# Substitutions in a minibinder against a Mycobacteriaceae DNA modification methylase

The target was a DNA modification methylase from Mycobacteriaceae.

Target sequence: MPADGAVETVLPREVREGDVIRDPAAARWFTVNEIQVVSGEGSGVFSFYDESPDDAVTVAGDEPVTRRR

Starting binder sequence: SIERAVDLLVEALAAARSEEDLQRRVRSIVEEDMGPRYVEAFARLYEERLGGFSDDLMKELMISQLVYIVIKLGERGEEAVRESLYRYLNAIMQ

Here is the predicted structure of the unmutated complex.
Amino acid sequence: MPADGAVETVLPREVREGDVIRDPAAARWFTVNEIQVVSGEGSGVFSFYDESPDDAVTVAGDEPVTRRR
Amino acid sequence: SIERAVDLLVEALAAARSEEDLQRRVRSIVEEDMGPRYVEAFARLYEERLGGFSDDLMKELMISQLVYIVIKLGERGEEAVRESLYRYLNAIMQ
């Protein structure tokens, strides 16, 4: 099991499929299965999906994301 | 109603000839059949974190999420799509 000291803060554009990120709304960790980006203004909006397609973490592109290795 | 929106989205999945065609059909449903109240409710749901974005971008985000649900669960059959869409829209509108 990776140590919990392997936590880092990244921008949404640095997140890749397979990463484990913090869901700030639910105080839980989830594994990113798919990433969708809506751009057109500002830094865009990122949606990270786990295996459930109706459950997503959605953040602004300039909002830091906590990632665990 | 939510059931009406779900019916239309399932029909769009069945009728679509490509992912691009599905996106156009879903956009039409959101813009012309569901009306602005769904996008407004969606925007309110994310107001704390996404309050700096226009309603137009929030509409595009909602469309993107709906298309994703329809495509991924379409592989599992119509009932799975209906259940997920109902849960998604119900969470937005309450």

All structures and effects on binding were computed rather than measured, and are at best plausible estimates.

## Step 1: Q65M

Q65M was predicted to preserve affinity relative to the starting design, which remained the baseline. In binder helix 4, Q65 hydrogen-bonded to target strand residues S47 and T58, whereas methionine only grazed target Y49, A56 and T58. Those hydrogen bonds therefore appeared to contribute little net benefit.

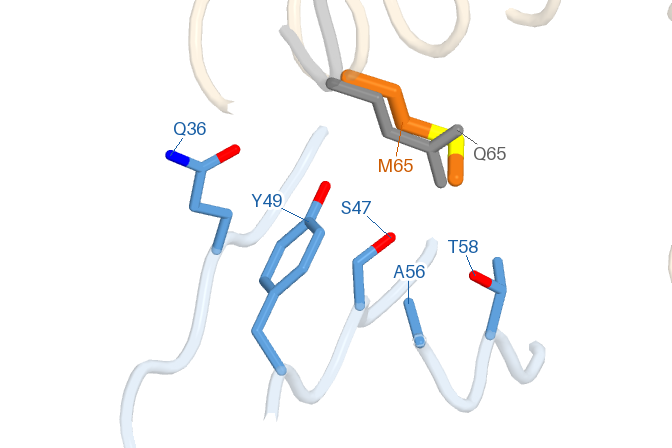
Binder Q65M near target S47, Y49, A56 and T58, with the old side chain gray, the new one orange and target residues blue. Throughout, dashed lines are the polar contacts of just the one model drawn; some don't hold up in repeat predictions, and the text doesn't count them.

## Step 2: L57H/K72H

Predicted affinity for L57H/K72H declined from the baseline. Both sites lay in binder helix 4, where L57 had rested against target V38, E41 and V45, and K72 against target P53. The variant could not be placed reliably on the target, and this step did not separate the two substitutions.

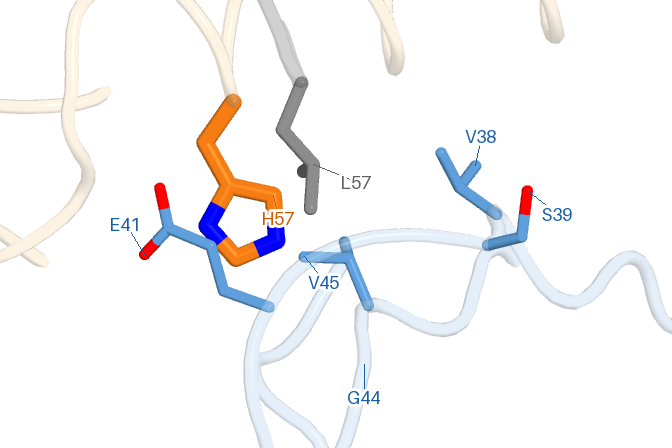
Binder L57H with target V38, S39, E41, G44 and V45.

## Step 3: F53H/Q65Y

F53H/Q65Y pushed modelled binding downward. Binder loop residue F53 had covered target E41, G44, V45 and A60, while binder Q65 had bonded to target S47 and T58. No dependable binding geometry emerged. A more polar ring at 53, added bulk at 65, or both could have been responsible.

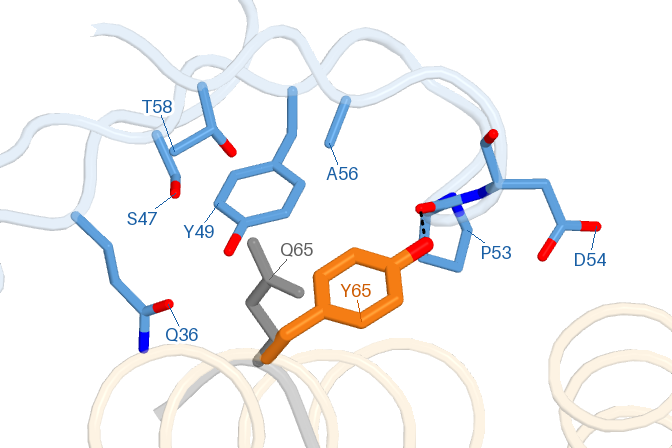
Binder Q65Y with target Q36, S47, Y49 and T58.

## Step 4: L57H

L57H alone was predicted to reduce affinity compared with the baseline. Leucine's packing against target V38, E41 and V45 gave way to an uncertain arrangement, suggesting that polar histidine suited the valine surface poorly. This substitution could account for the decline in step 2, although the effect of K72H remained unknown.

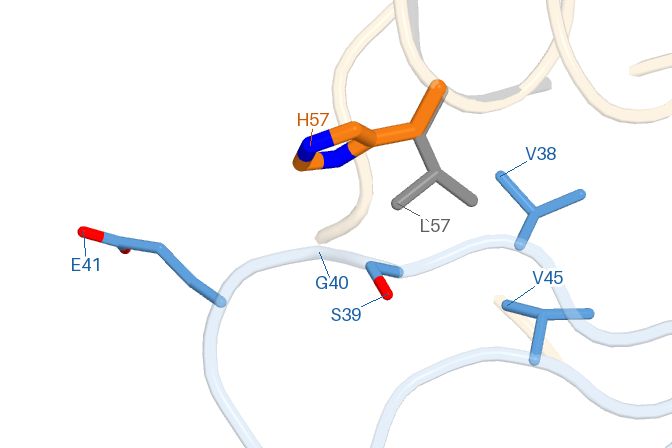
Binder L57H beside target V38, S39, G40, E41 and V45.

## Step 5: L73A

Computed affinity for L73A improved over the baseline. Shortening this helix 4 side chain left only a glancing contact with target loop residue P53, while binder R87 gained packing against target D54. The smaller residue may have let the binder settle more favorably against that loop. L73A was carried forward into the new baseline.

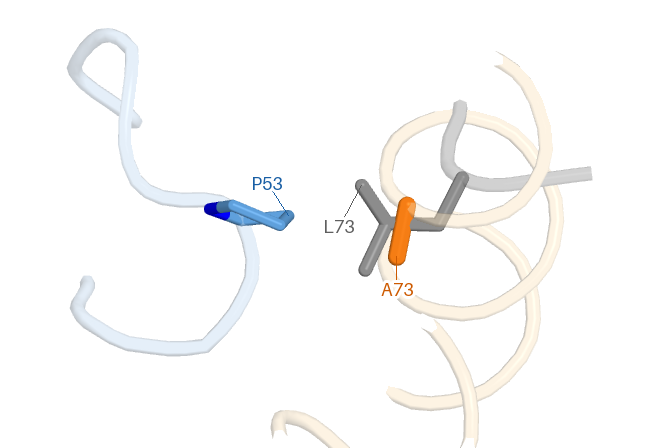
Binder L73A with target P53.

## Step 6: A73T

A73T moved predicted binding downward. Like alanine, threonine only brushed target P53. Binder Y68 gained a hydrogen bond to target E34, but binder R87 lost its packing against target D54. With both leucine and threonine ranking below alanine, position 73 seemed to favor a very small side chain, and A73 was kept.

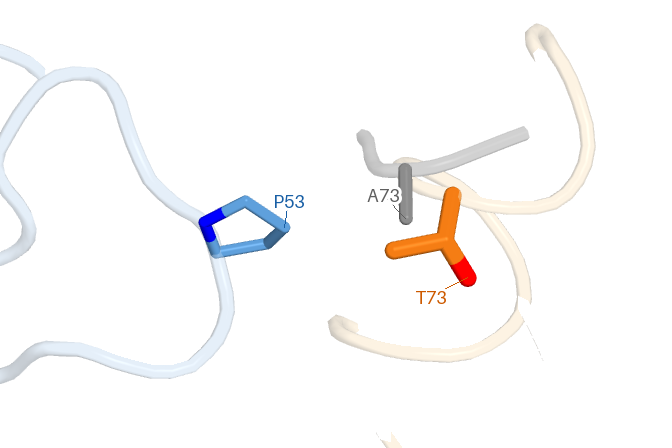
Binder A73T with target P53.

## Step 7: F53Y

F53Y was expected to weaken affinity relative to the baseline. Tyrosine still lay against target E41, V45 and A60, and exchanged packing on target G44 for a hydrogen bond to its backbone. Binder R49 also gained a hydrogen bond to the backbone of target T58, while binder R87 lost packing against target D54. The added bonds apparently did not repay the cost of accommodating the hydroxyl.

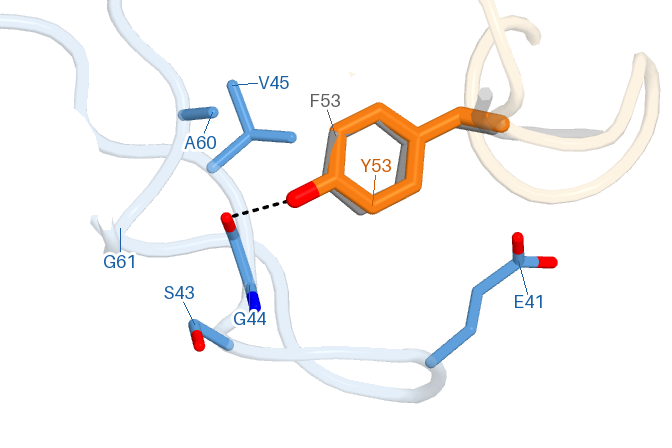
Binder F53Y with target E41, G44, V45 and A60.

## Step 8: S84K

Predicted affinity for S84K fell far below the baseline. In binder helix 5, S84 had sat against target D54, and the lysine variant yielded no trustworthy complex. Although lysine could in principle pair with aspartate, its long side chain probably did not fit a site so close to the target loop.

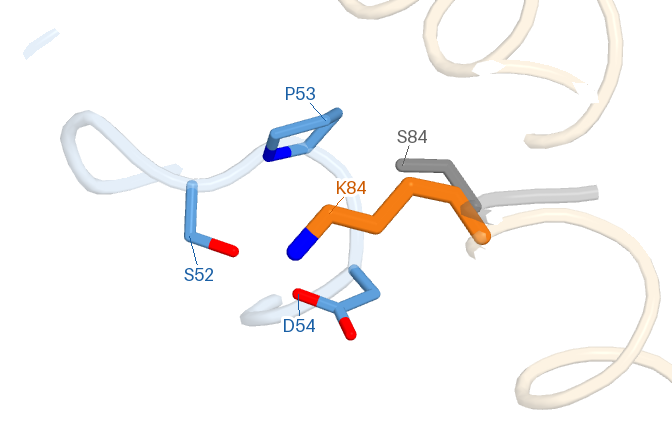
Binder S84K with target S52, P53 and D54.

## Step 9: L61F

L61F drove modelled binding sharply downward. From binder helix 4, L61 had packed against target strand residues V38, V45 and T58, but with phenylalanine the binder's placement became uncertain. Because both residues are hydrophobic, the likelier problem was the size and shape of the rigid ring.

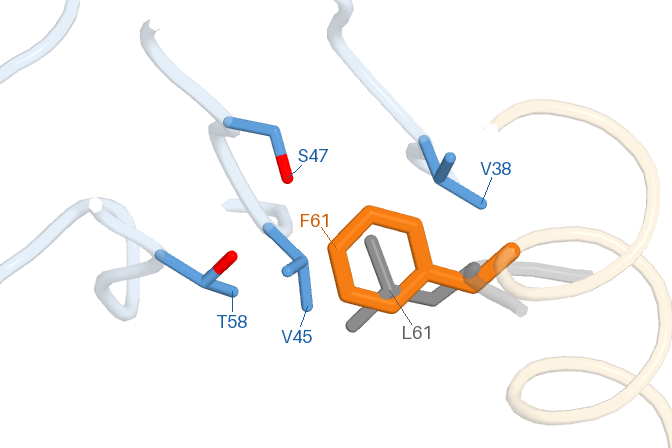
Binder L61F with target V38, V45, S47 and T58.

## Step 10: F53I/I69R

F53I/I69R was predicted to reduce affinity greatly compared with the baseline. In binder helix 4, R69 kept isoleucine's contact with target D54 and added a salt bridge to it, along with packing and a backbone hydrogen bond at target P53. However, binder I53 retained only target V45, and target E41 lost its hydrogen bonds to binder S54 and its contact with binder L57. These losses plausibly outweighed the gains, though arginine itself may also have been unfavorable.

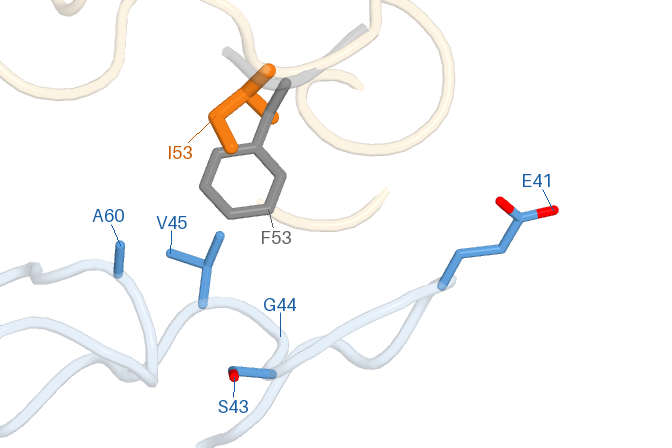
Binder F53I with target E41, G44, V45 and A60.

## Step 11: S54T

Computed affinity for S54T declined from the baseline. Binder loop residue S54 had hydrogen-bonded to target E41 through both backbone and side chain, whereas threonine made no lasting target contact. Binder R49, L50 and F53 also lost contact with target E63, V45 and E41, respectively. Since the hydroxyl was retained, the extra methyl group presumably disturbed the loop's fit.

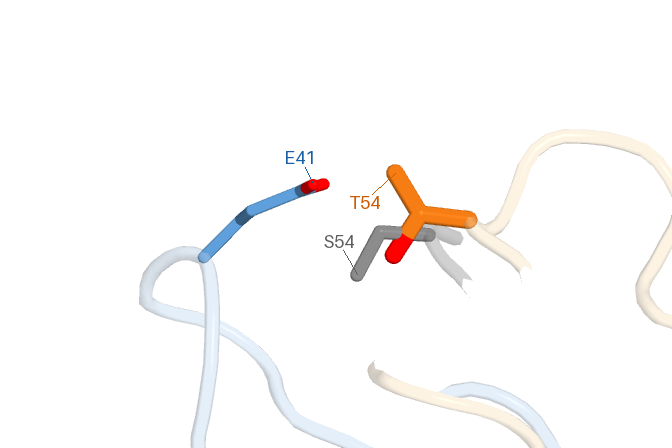
Binder S54T with target E41.

## Step 12: F53H/S64M

F53H/S64M shifted predicted binding downward. In binder helix 4, M64 traded serine's hydrogen bond to target Q36 for packing along target Q36, V37 and V38. Binder H53 kept only target V45, and binder S54 and L57 disengaged from target E41. The resemblance to step 10 pointed toward the loss of phenylalanine, but neither substitution was isolated.

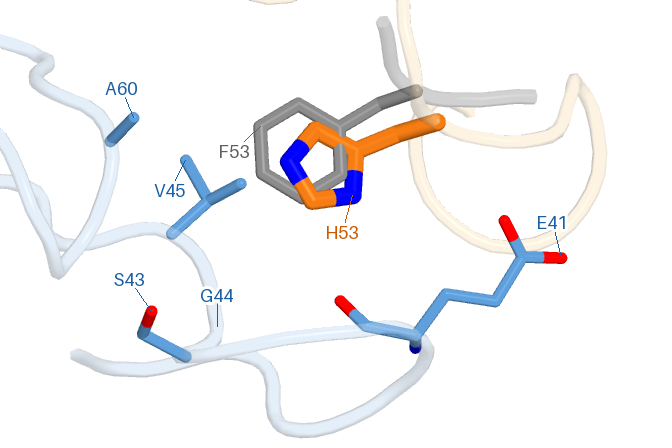
Binder F53H with target E41, G44, V45 and A60.

## Step 13: R49Y/S84H

R49Y/S84H was expected to lower affinity relative to the baseline. In binder helix 3, tyrosine replaced the R49 salt bridge to target E63 with packing against target P24 and A25. Binder H84 kept serine's packing against target D54, hydrogen-bonded to it and reached target P53. Meanwhile, binder L50 lost target V45, and binder F53 lost target E41 and G44. Either substitution could have caused this loosening.

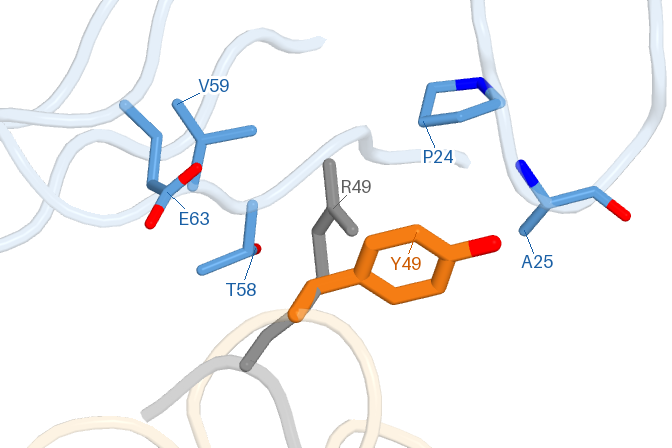
Binder R49Y with target P24, A25, T58, V59 and E63.

## Step 14: L57R

Modelled affinity for L57R dropped steeply from the baseline. Leucine had covered target V38, E41 and V45, and the arginine variant had no well-defined bound position. Any attraction to target E41 apparently could not offset placing a charge against the valines. Together with L57H, this suggested a need for a nonpolar side chain.

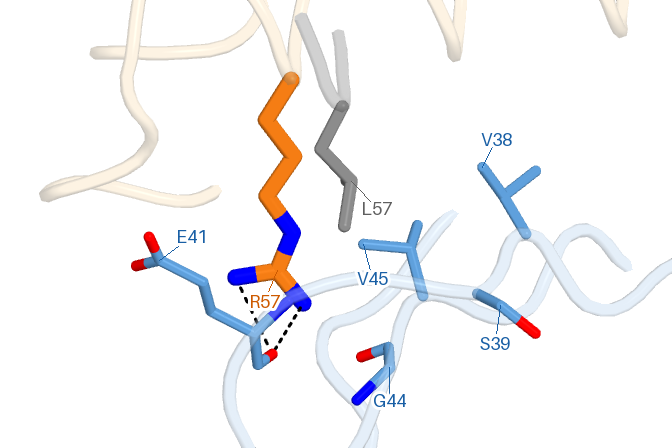
Binder L57R with target V38, E41, G44 and V45.

## Step 15: F53L

F53L pushed computed binding downward. Of the target surface under the phenylalanine ring, leucine only skimmed V45. Binder S54 lost its hydrogen bonds to target E41, and binder L50 separated from target V45. Hydrophobicity alone thus seemed insufficient at position 53, where the broad ring may also have steadied neighboring contacts.

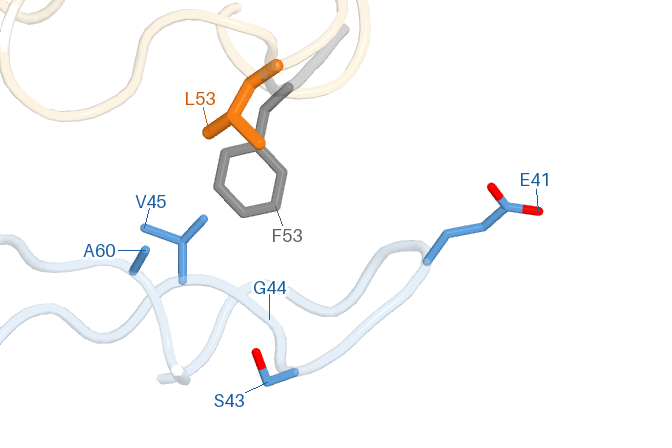
Binder F53L with target E41, G44, V45 and A60.

## Step 16: L57F

L57F was predicted to enhance affinity compared with the baseline. Phenylalanine retained leucine's contacts with target V38, E41 and V45 and extended to target S39 and G44, although binder L61 no longer reached target T58. A flat, nonpolar ring probably complemented both the valines and the exposed backbone of this glycine-containing loop. L57F joined L73A in the baseline.

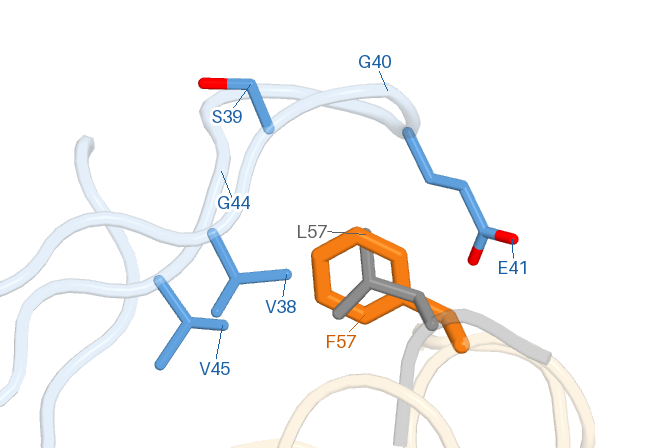
Binder L57F with target V38, S39, G40, E41, G44 and V45.

## Step 17: S64I

Predicted affinity for S64I declined from the new baseline, so serine was retained. Binder S64 now made only marginal contact with target V38, whereas isoleucine packed against it. The contacts did not explain the decline, although a bulky, β-branched residue may have fitted this helix site poorly.

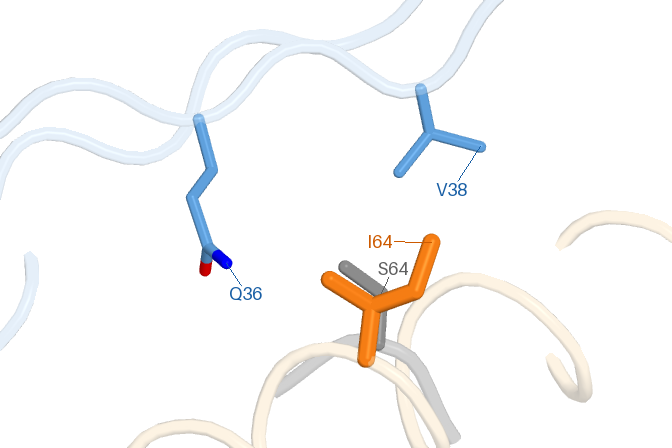
Binder S64I with target Q36 and V38.

## Step 18: D55L/S64A

D55L/S64A moved modelled binding upward. In binder helix 4, position 55 had no persistent target contact as either aspartate or leucine. Where serine had grazed target V38, binder A64 made a backbone hydrogen bond to target Q36. Binder F57 additionally reached target G40, while binder Y68 lost packing against target Q36. Both new residues favor helices and may have stabilized this one, but neither could be credited alone. Both entered the baseline.

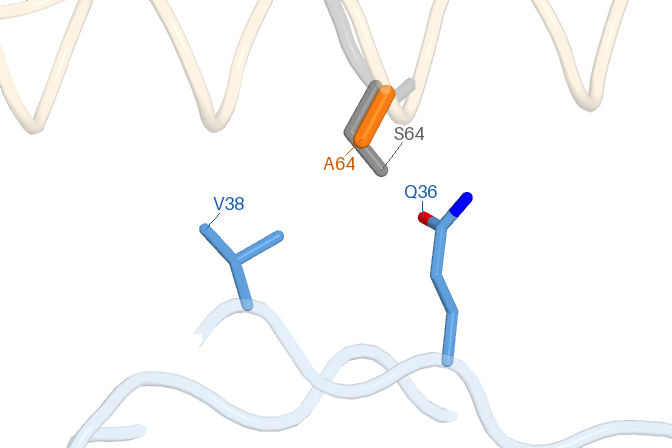
Binder S64A with target Q36 and V38.

## Step 19: A14K

A14K was predicted to leave affinity about level with the baseline. Neither alanine nor lysine at this site in binder helix 1 engaged the target consistently, which fitted the neutral outcome. The substitution was not carried forward.

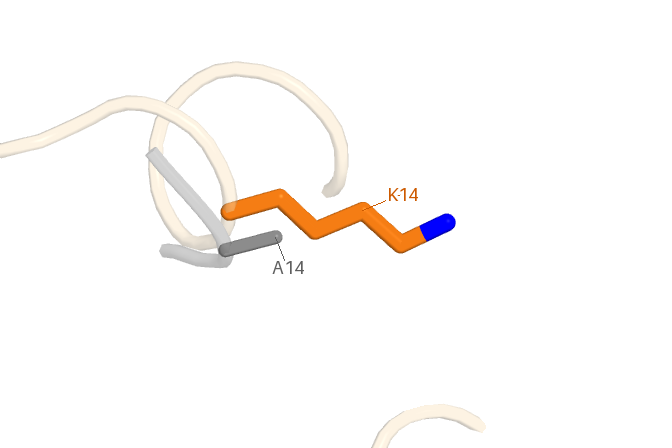
Binder A14K, with no target residue near enough to be drawn.

## Overall best design

The best design carried D55L/L57F/S64A/L73A and ranked far above the start in predicted binding, with a confidently modelled interface.

Final binder sequence: SIERAVDLLVEALAAARSEEDLQRRVRSIVEEDMGPRYVEAFARLYEERLGGFSLDFMKELMIAQLVYIVIKAGERGEEAVRESLYRYLNAIMQ

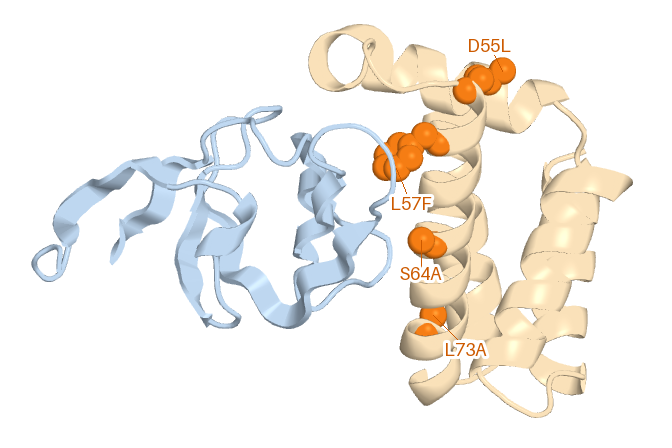
The whole final complex, with the target pale blue, the binder pale orange and the D55L/L57F/S64A/L73A side chains as orange spheres.

## What the target wants from a binder

The predictions favored closely fitted, nonpolar coverage of target V38, V45 and the loop between them. Binder F53, F57 and L61 provided it, flanked by binder Y46 and L50 on target T58 to A60. Shape preferences were local: phenylalanine outperformed leucine at binder positions 53 and 57, which reached the target loop, but fared far worse at 61, which faced the strands.

Polar contacts bordered this core. Serine was preferred to threonine at binder position 54 for hydrogen bonding to target E41, and binder R49, K72 and R87 formed modelled salt bridges with target E63, E34 and D54, respectively, although none was tested alone. Binder Y68 and I69 packed around target P53 and D54, where the predictions favored small neighbors, alanine at binder position 73 and serine at 84. Alanine at 64 was favored in combination with L55, and position 65 tolerated methionine.

The predictions argued against histidine or arginine at binder position 57, a hydroxyl or a nonaromatic side chain at 53, lysine at 84, and the β-branched residues tried at 54, 64 and 73. They also disfavored variants that gained contacts elsewhere while loosening the hold on target E41 and V45.